# Nanobody design against a Clostridium helix-turn-helix protein

The nanobody covered a helical surface near the N-terminus of a helix-turn-helix domain-containing protein from Clostridium, where aromatic and aliphatic side chains lay beside an acidic stretch from the other end of the chain. All structures and binding outcomes described here were computed, not measured.

Target sequence: MSKVLFLRRGYAIPQELVADKLGISRKTLRKKEKGEGDFTKSEMIAYTDILKNYDPELTVDEIFFN

Starting nanobody: EVQLQASGGGFVQPGGSLRLSCAASGSTSSIKPMGWFRQAPGKEREFVSAIWLDEPGVSYYADSVKGRFTISRDNSKNTVYLQMNSLRAEDTATYYCAPPGARLFSGGYRYWGQGTQVTVSS

Residues are numbered sequentially along each chain, not by an antibody scheme. In the starting model, binder residues A50, W52 and V58 of CDR2, Y60 of the framework and F105 of CDR3 surrounded target F6, while binder R103 formed a salt bridge with target E62. A script chose the substitutions and applied them to the best design so far, called the template.

## CDR2 and the target helix

With W52->R, P56->S and S59->G applied in CDR2, predicted binding was reduced, and the starting design remained the template. Binder W52 had lain against target F6, L7, G10 and Y11 and hydrogen-bonded to the F6 backbone. Binder P56 had made no lasting contact, and S59 had only grazed target M1 and F6. The variant could not be placed reliably. A flexible, charged arginine was plausibly a poor substitute for an indole on this largely nonpolar patch, although the other two substitutions may also have loosened the loop.

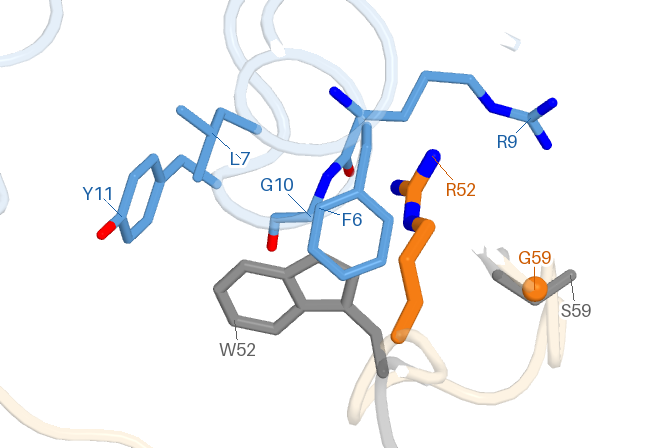
W52->R and S59->G laid onto the template's pose, with old side chains in gray, new ones in orange, and target F6, L7, R9, G10 and Y11 in blue. In every panel, a dashed line is a polar contact in that particular model; the description keeps to bonds found in a majority of the models.

## CDR3 and the acidic patch

For the binder carrying A102->G in CDR3, association with the target was predicted to be favored over the template. The alanine had no persistent partner, whereas the glycine made a backbone hydrogen bond to target D55. Glycine permits backbone angles that are difficult for other residues, which may have let the loop turn toward the aspartate. The salt bridge between binder R103 and target E62 was lost, but the design still came out ahead and became the template.

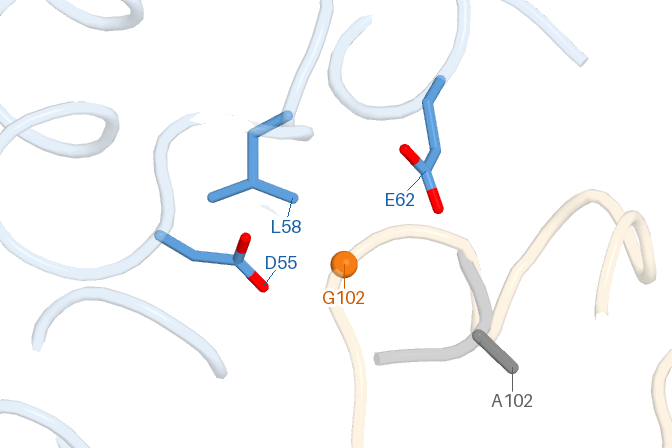
A102->G near target D55, L58 and E62, with the old binder laid onto the new pose.

The combination of V58->A, G102->R and R103->D was expected to weaken binding greatly, and it was dropped. In the template, binder V58 rested against target F6 and R9, binder G102 bonded to target D55, and binder R103 lay just within reach of target E62. No dependable pose emerged for the variant. Less nonpolar cover over the helix, loss of the flexible glycine and a new carboxylate beside an acidic surface could each have contributed.

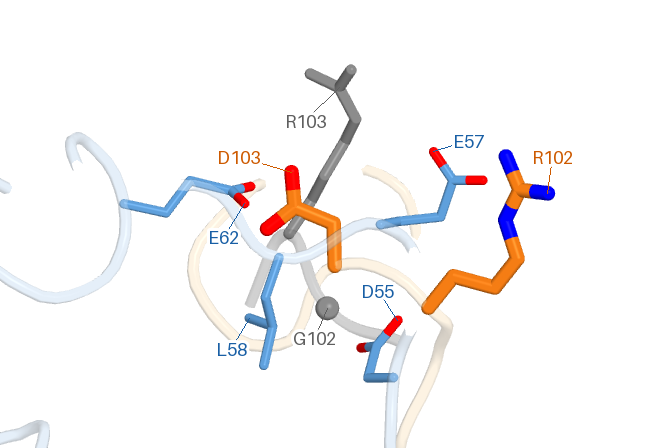
G102->R and R103->D beside target D55, E57, L58 and E62.

Following S59->G, L104->A and F105->L, the binder was predicted to bind far more weakly, so the template stayed. Binder F105 had fitted against target K3, F6, L7 and E62, and the backbone of binder L104 had hydrogen-bonded to target E62. Binder S59 had been peripheral. The new contacts were too uncertain to read. Leucine may have filled the phenyl ring's space poorly, but that substitution was not tested alone.

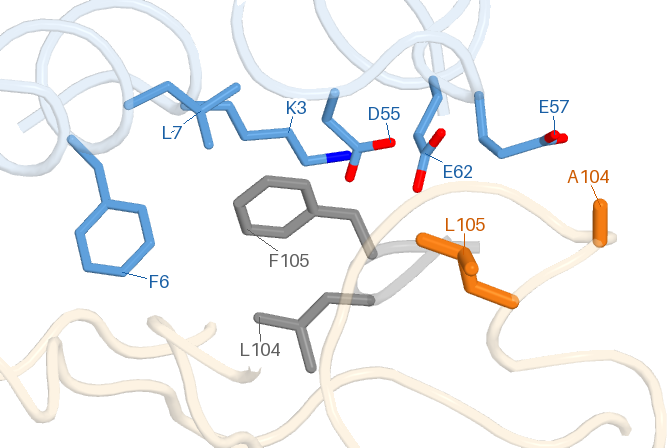
F105->L and L104->A laid onto the template's pose, near target K3, F6, L7 and E62.

With I51->R in CDR2 and G101->Y and F105->W in CDR3, computed binding was sharply reduced, and none of the three was kept. Binder I51 had brushed target F6, binder G101 had brushed target D55, and binder F105 had sat between the helix and target E62. The modelling gave no trustworthy arrangement for this design. Every substitution added bulk, so crowding was one possible cause, and a charge at the normally inward-facing position 51 was another.

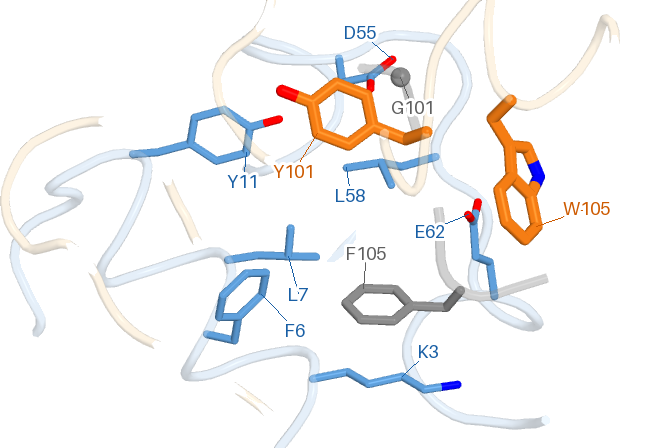
F105->W and G101->Y laid onto the template's pose, near target K3, F6, L7, Y11, D55 and E62.

## The helix face and its rim

For the binder carrying D54->H in CDR2, modelled association was more favorable than for the template, and the substitution was carried forward. The aspartate had made no stable contact. The histidine lay against target G10 and hydrogen-bonded to its backbone. A glycine in a helix leaves the main chain exposed, which probably suited a flat ring that could both approach closely and donate a hydrogen bond.

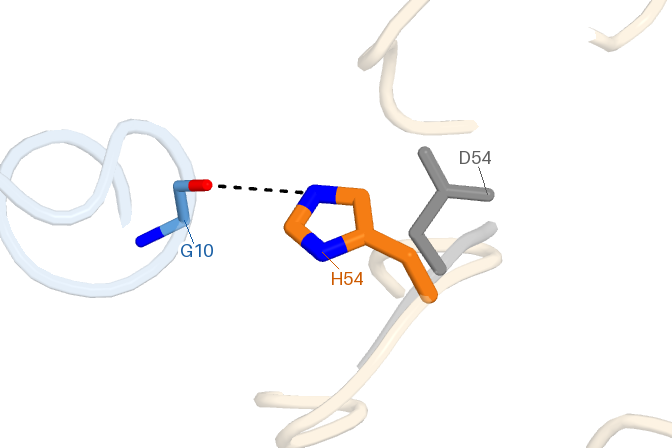
D54->H beside target G10.

The prediction for W52->M with L104->V was much weaker binding, and the template was unchanged. Binder W52 had still covered target F6, L7, G10 and Y11, while binder L104 now only skirted target F6 and E62. The variant's position on the target was unresolved. Methionine is nonpolar but lacks both the broad face and the hydrogen-bond donor of tryptophan, which could explain the loss. An effect of the branched valine on CDR3 could not be excluded.

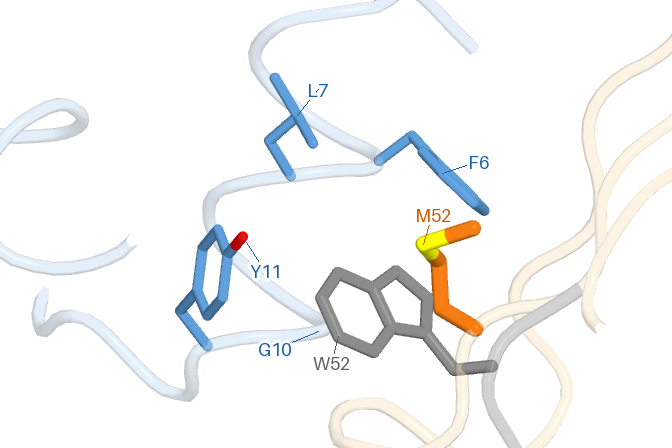
W52->M laid onto the template's pose, against target F6, L7, G10 and Y11.

Following P33->A in CDR1 and S106->T in CDR3, the binder was predicted to bind about as strongly as before, and the pair was not adopted. Binder P33 had touched target F6, and alanine gave up that contact. At binder position 106, threonine stayed at the fringe of target E62, as serine had. The proline contact thus seemed to matter little in this template, unless the two changes offset each other.

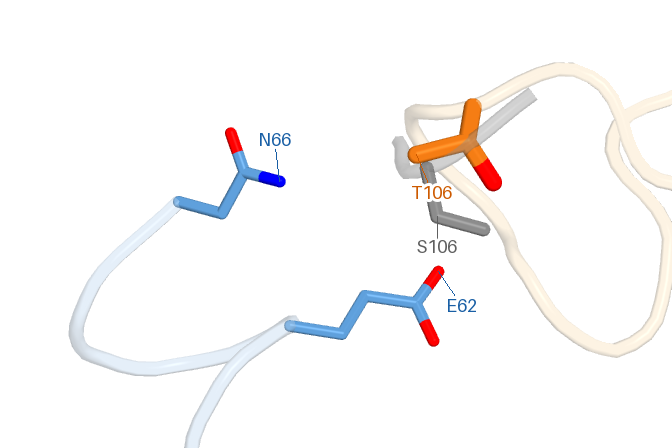
S106->T near target E62 and N66.

With W52->A applied alone, predicted binding was greatly reduced, and the tryptophan stayed. A methyl group could neither span target F6, L7, G10 and Y11 nor supply the hydrogen bond to the F6 backbone, and no reliable complex was obtained. Because this design isolated binder position 52, it supported the inference that the template depended on the indole covering the helix.

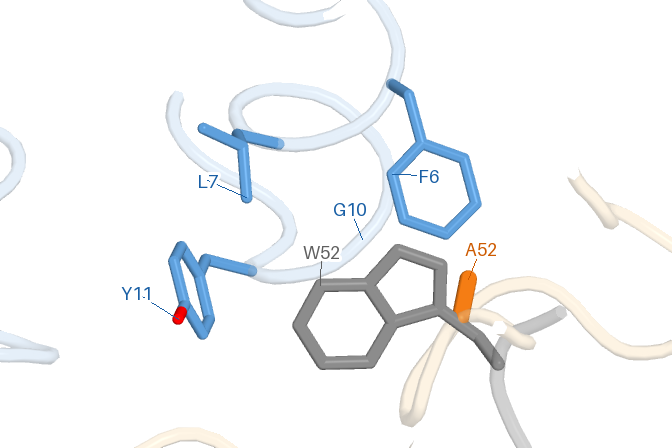
W52->A facing target F6, L7, G10 and Y11.

For the binder carrying W52->L, P100->I and S106->G, computed association was strongly disfavored relative to the template, which was retained. In CDR3, P100 had no regular target partner and S106 had scarcely reached target E62, so the main contacts at stake were those of binder W52. The variant had no well-defined pose. As with methionine, an aliphatic side chain may have been unable to stand in for the indole, although the CDR3 changes could also have altered that loop's shape.

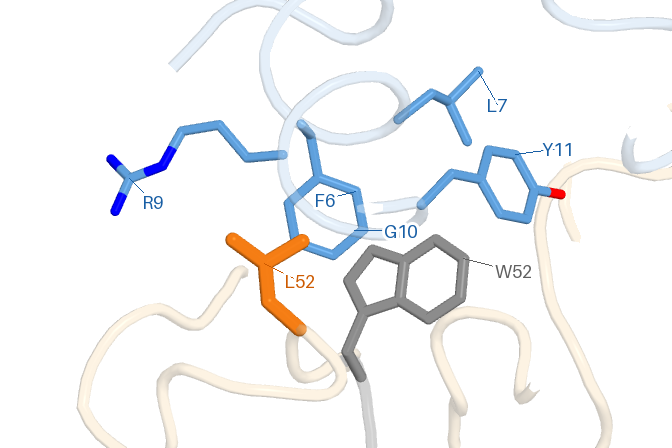
W52->L beside target F6, L7, R9, G10 and Y11.

The single substitution I51->V was expected to weaken binding severely, and it was discarded. Binder I51 had made only glancing contact with target F6, and the valine design could not be positioned with confidence. The contacts did not explain so large an effect from one carbon. Possibly the isoleucine supported CDR2 from within the nanobody.

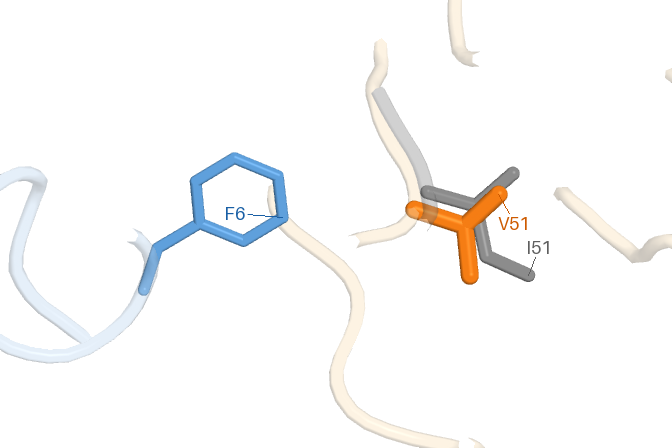
I51->V laid onto the template's pose, near target F6.

## Loop positions at the edge of the interface

Following E55->D in CDR2 and G101->S in CDR3, the binder was predicted to bind more strongly, and both substitutions entered the template. Binder position 55 had no sustained target contact as either glutamate or aspartate. Binder S101, like the glycine before it, only just reached the target's D55. The contacts therefore offered no explanation for the gain, and neither substitution could be credited separately.

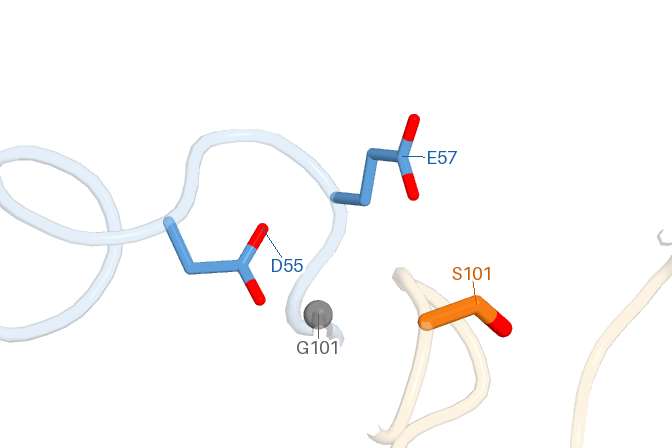
G101->S near target D55 and E57.

## The surface around target F6 and Y11

With W52->A applied to this updated template, modelled binding was greatly reduced, and the design was set aside. Binder W52 had retained its hydrogen bond to the target F6 backbone and its contacts with target F6, L7, G10 and Y11. The alanine design again lacked a credible pose, suggesting that the changes at binder positions 55 and 101 had not relieved the need to cover this patch.

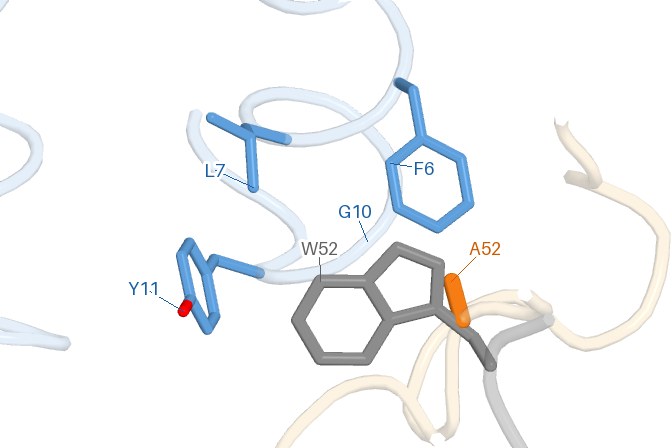
W52->A in the updated template, with target F6, L7, G10 and Y11.

For the binder carrying W52->A and P100->Y, predicted association was far less favorable than for the template, so neither substitution was taken up. Binder P100 had not steadily engaged the target, and the variant's placement was too doubtful to show where the tyrosine went. An aromatic ring at this CDR3 position was apparently not enough to make up for the indole removed from the helix.

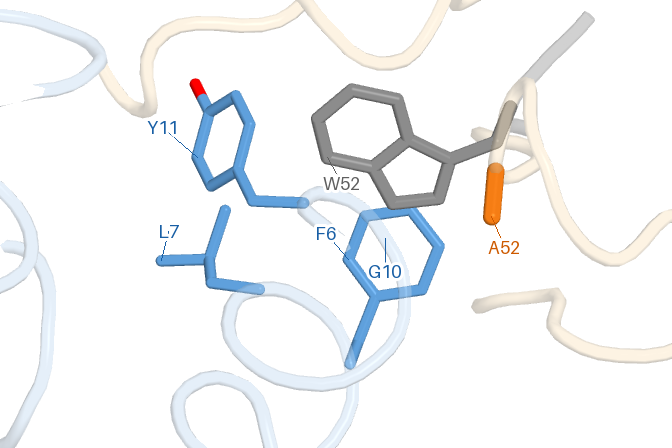
W52->A, from the design also carrying P100->Y, with target F6, L7, G10 and Y11.

Together, P33->M, W52->A and P100->Y were expected to strengthen binding, and this design became the template. Binder P33 had touched only target F6, but methionine extended across target F6, L7, G10 and Y11, the same residues the tryptophan had covered. Binder A52 was left in faint contact with target F6 and G10, and binder Y100 settled against target F6.

The pose also shifted. Binder K32 came to rest on target Y11, and binder S101 gained a backbone hydrogen bond to target Y11 and a hydrogen bond to target D55. In exchange, binder H54, Y60 and F105 lost their packing against target G10, M1 and K3, respectively.

This design differed from the preceding one only by P33->M, so the methionine accounted for the recovery in this background. It presumably reached from CDR1 into the space vacated in CDR2. Whether it would have helped with W52 present, or without Y100, was not tested.

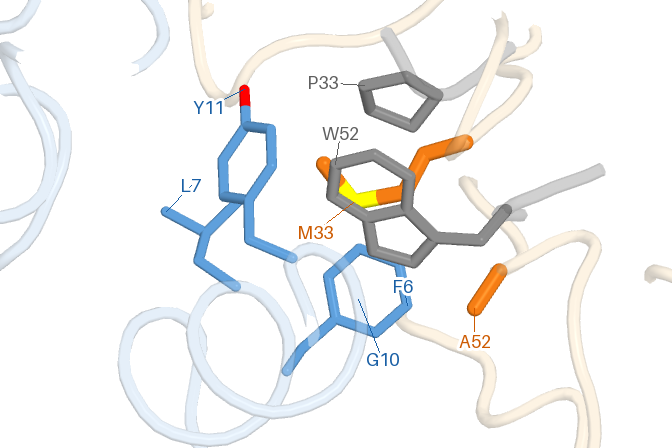
W52->A and P33->M against target F6, L7, G10 and Y11.

Following A50->Y in CDR2, the binder was computed to bind far more weakly, and alanine was kept. Both side chains contacted target F6, but the surroundings changed. Binder Y100 moved from target F6 to L7, and binder S101 lost its hydrogen bonds to target Y11 and D55. Binder H54 and Y60 regained their contacts with target G10 and M1, evidently without compensating. The larger ring probably did not fit beside F6 without displacing CDR3.

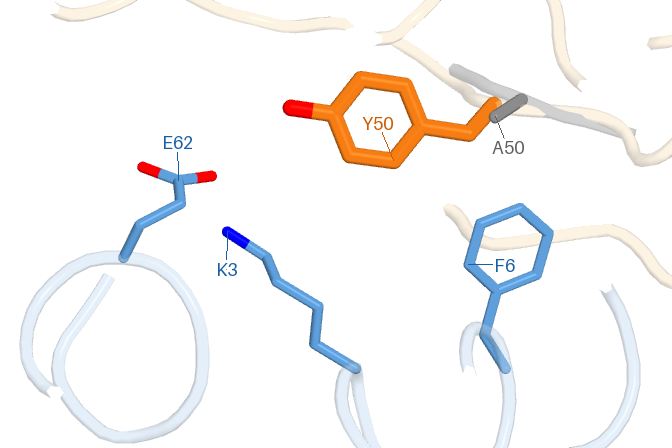
A50->Y beside target K3, F6 and E62.

## Contacts spanning the helix and the acidic patch

With M33->I and S101->T applied, predicted binding was roughly maintained, and the template was left as it was. Binder I33 still covered target F6, G10 and Y11 but no longer reached L7. Binder T101 kept the packing and hydrogen bond with target D55 while losing the backbone bond to target Y11, and binder R103 gained a salt bridge to target D55. Each substitution preserved the character of its side chain, and the gains and losses may have balanced.

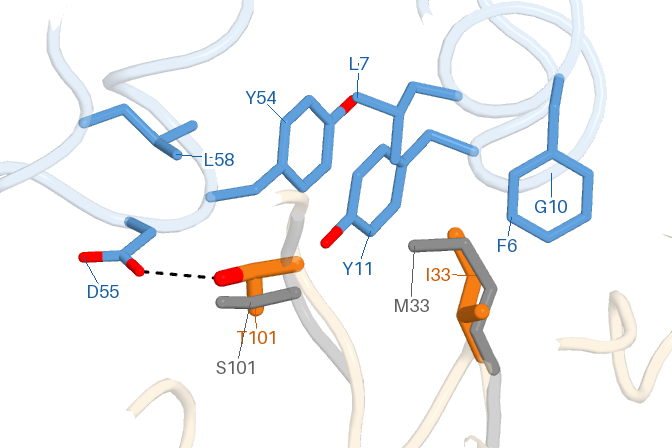
M33->I and S101->T near target F6, L7, G10, Y11 and D55.

For the binder carrying V58->I, G102->M and L104->W, modelled association was heavily disfavored, and the design was not carried forward. Binder I58 met target M1, F6 and R9 just as valine had. In CDR3, the backbone hydrogen bond from G102 to target K3 disappeared, as did the backbone bond from L104 to target E62 and its packing against target E62 and N66. Neither larger replacement found a steady partner.

Elsewhere, binder K32 lost target Y11, binder M33 lost target L7, and binder S101 lost its bond to target D55 while gaining contact with target Y11. The pattern suggested that added bulk had pulled CDR3 out of position, though no single substitution was isolated.

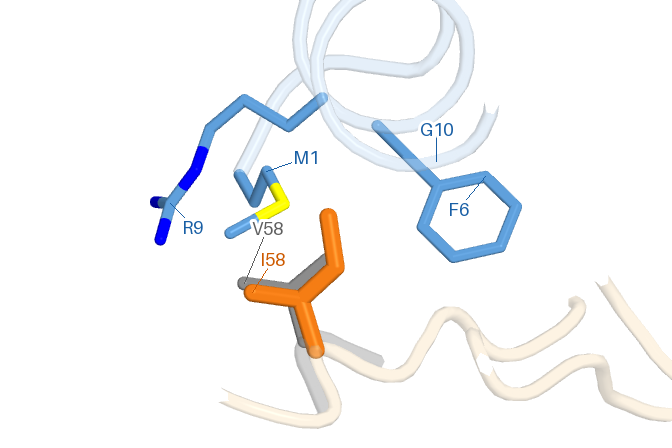
V58->I beside target M1, F6, R9 and G10.

## What the target wanted from a binder

The best design overall was the one that introduced P33->M, W52->A and P100->Y on top of A102->G, D54->H, E55->D and G101->S. Its predicted binding was far better than that of the starting nanobody, and its interface was modelled with confidence.

Final nanobody: EVQLQASGGGFVQPGGSLRLSCAASGSTSSIKMMGWFRQAPGKEREFVSAIALHDPGVSYYADSVKGRFTISRDNSKNTVYLQMNSLRAEDTATYYCAPYSGRLFSGGYRYWGQGTQVTVSS

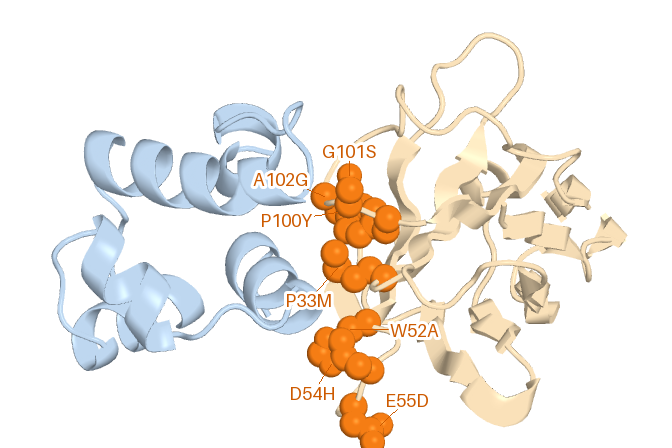
The whole final complex, with the target in pale blue, the binder in pale orange and side chains that differ from the start as orange spheres.

Above all, the predictions favored a sizeable nonpolar side chain over the helix face formed by target F6, L7, G10 and Y11. Binder W52 provided this in one arrangement and M33, accompanied by A52 and Y100, in the other. Isoleucine at position 33 did about as well when paired with T101. A small A50, an aliphatic V58 and aromatic Y60 and Y100 completed the binder's enclosure of target F6, and binder K32 flanked target Y11.

Along the acidic patch, the favored design used polar side chains and backbone hydrogen bonds. It had a small hydroxyl residue at binder position 101 for target D55, glycine at 102 bonding to target K3, arginine at 103 pairing with target E57 and E62, and leucine at 104 against target E62 and N66.

The predictions disfavored removing binder W52 without supplying other cover for the helix, enlarging A50 to tyrosine, and shortening I51 to valine. Designs that put bulky residues at binder positions 101 or 102, reversed the charge at 103, or replaced L104 or F105 also fared poorly, although those substitutions were only ever tested alongside others.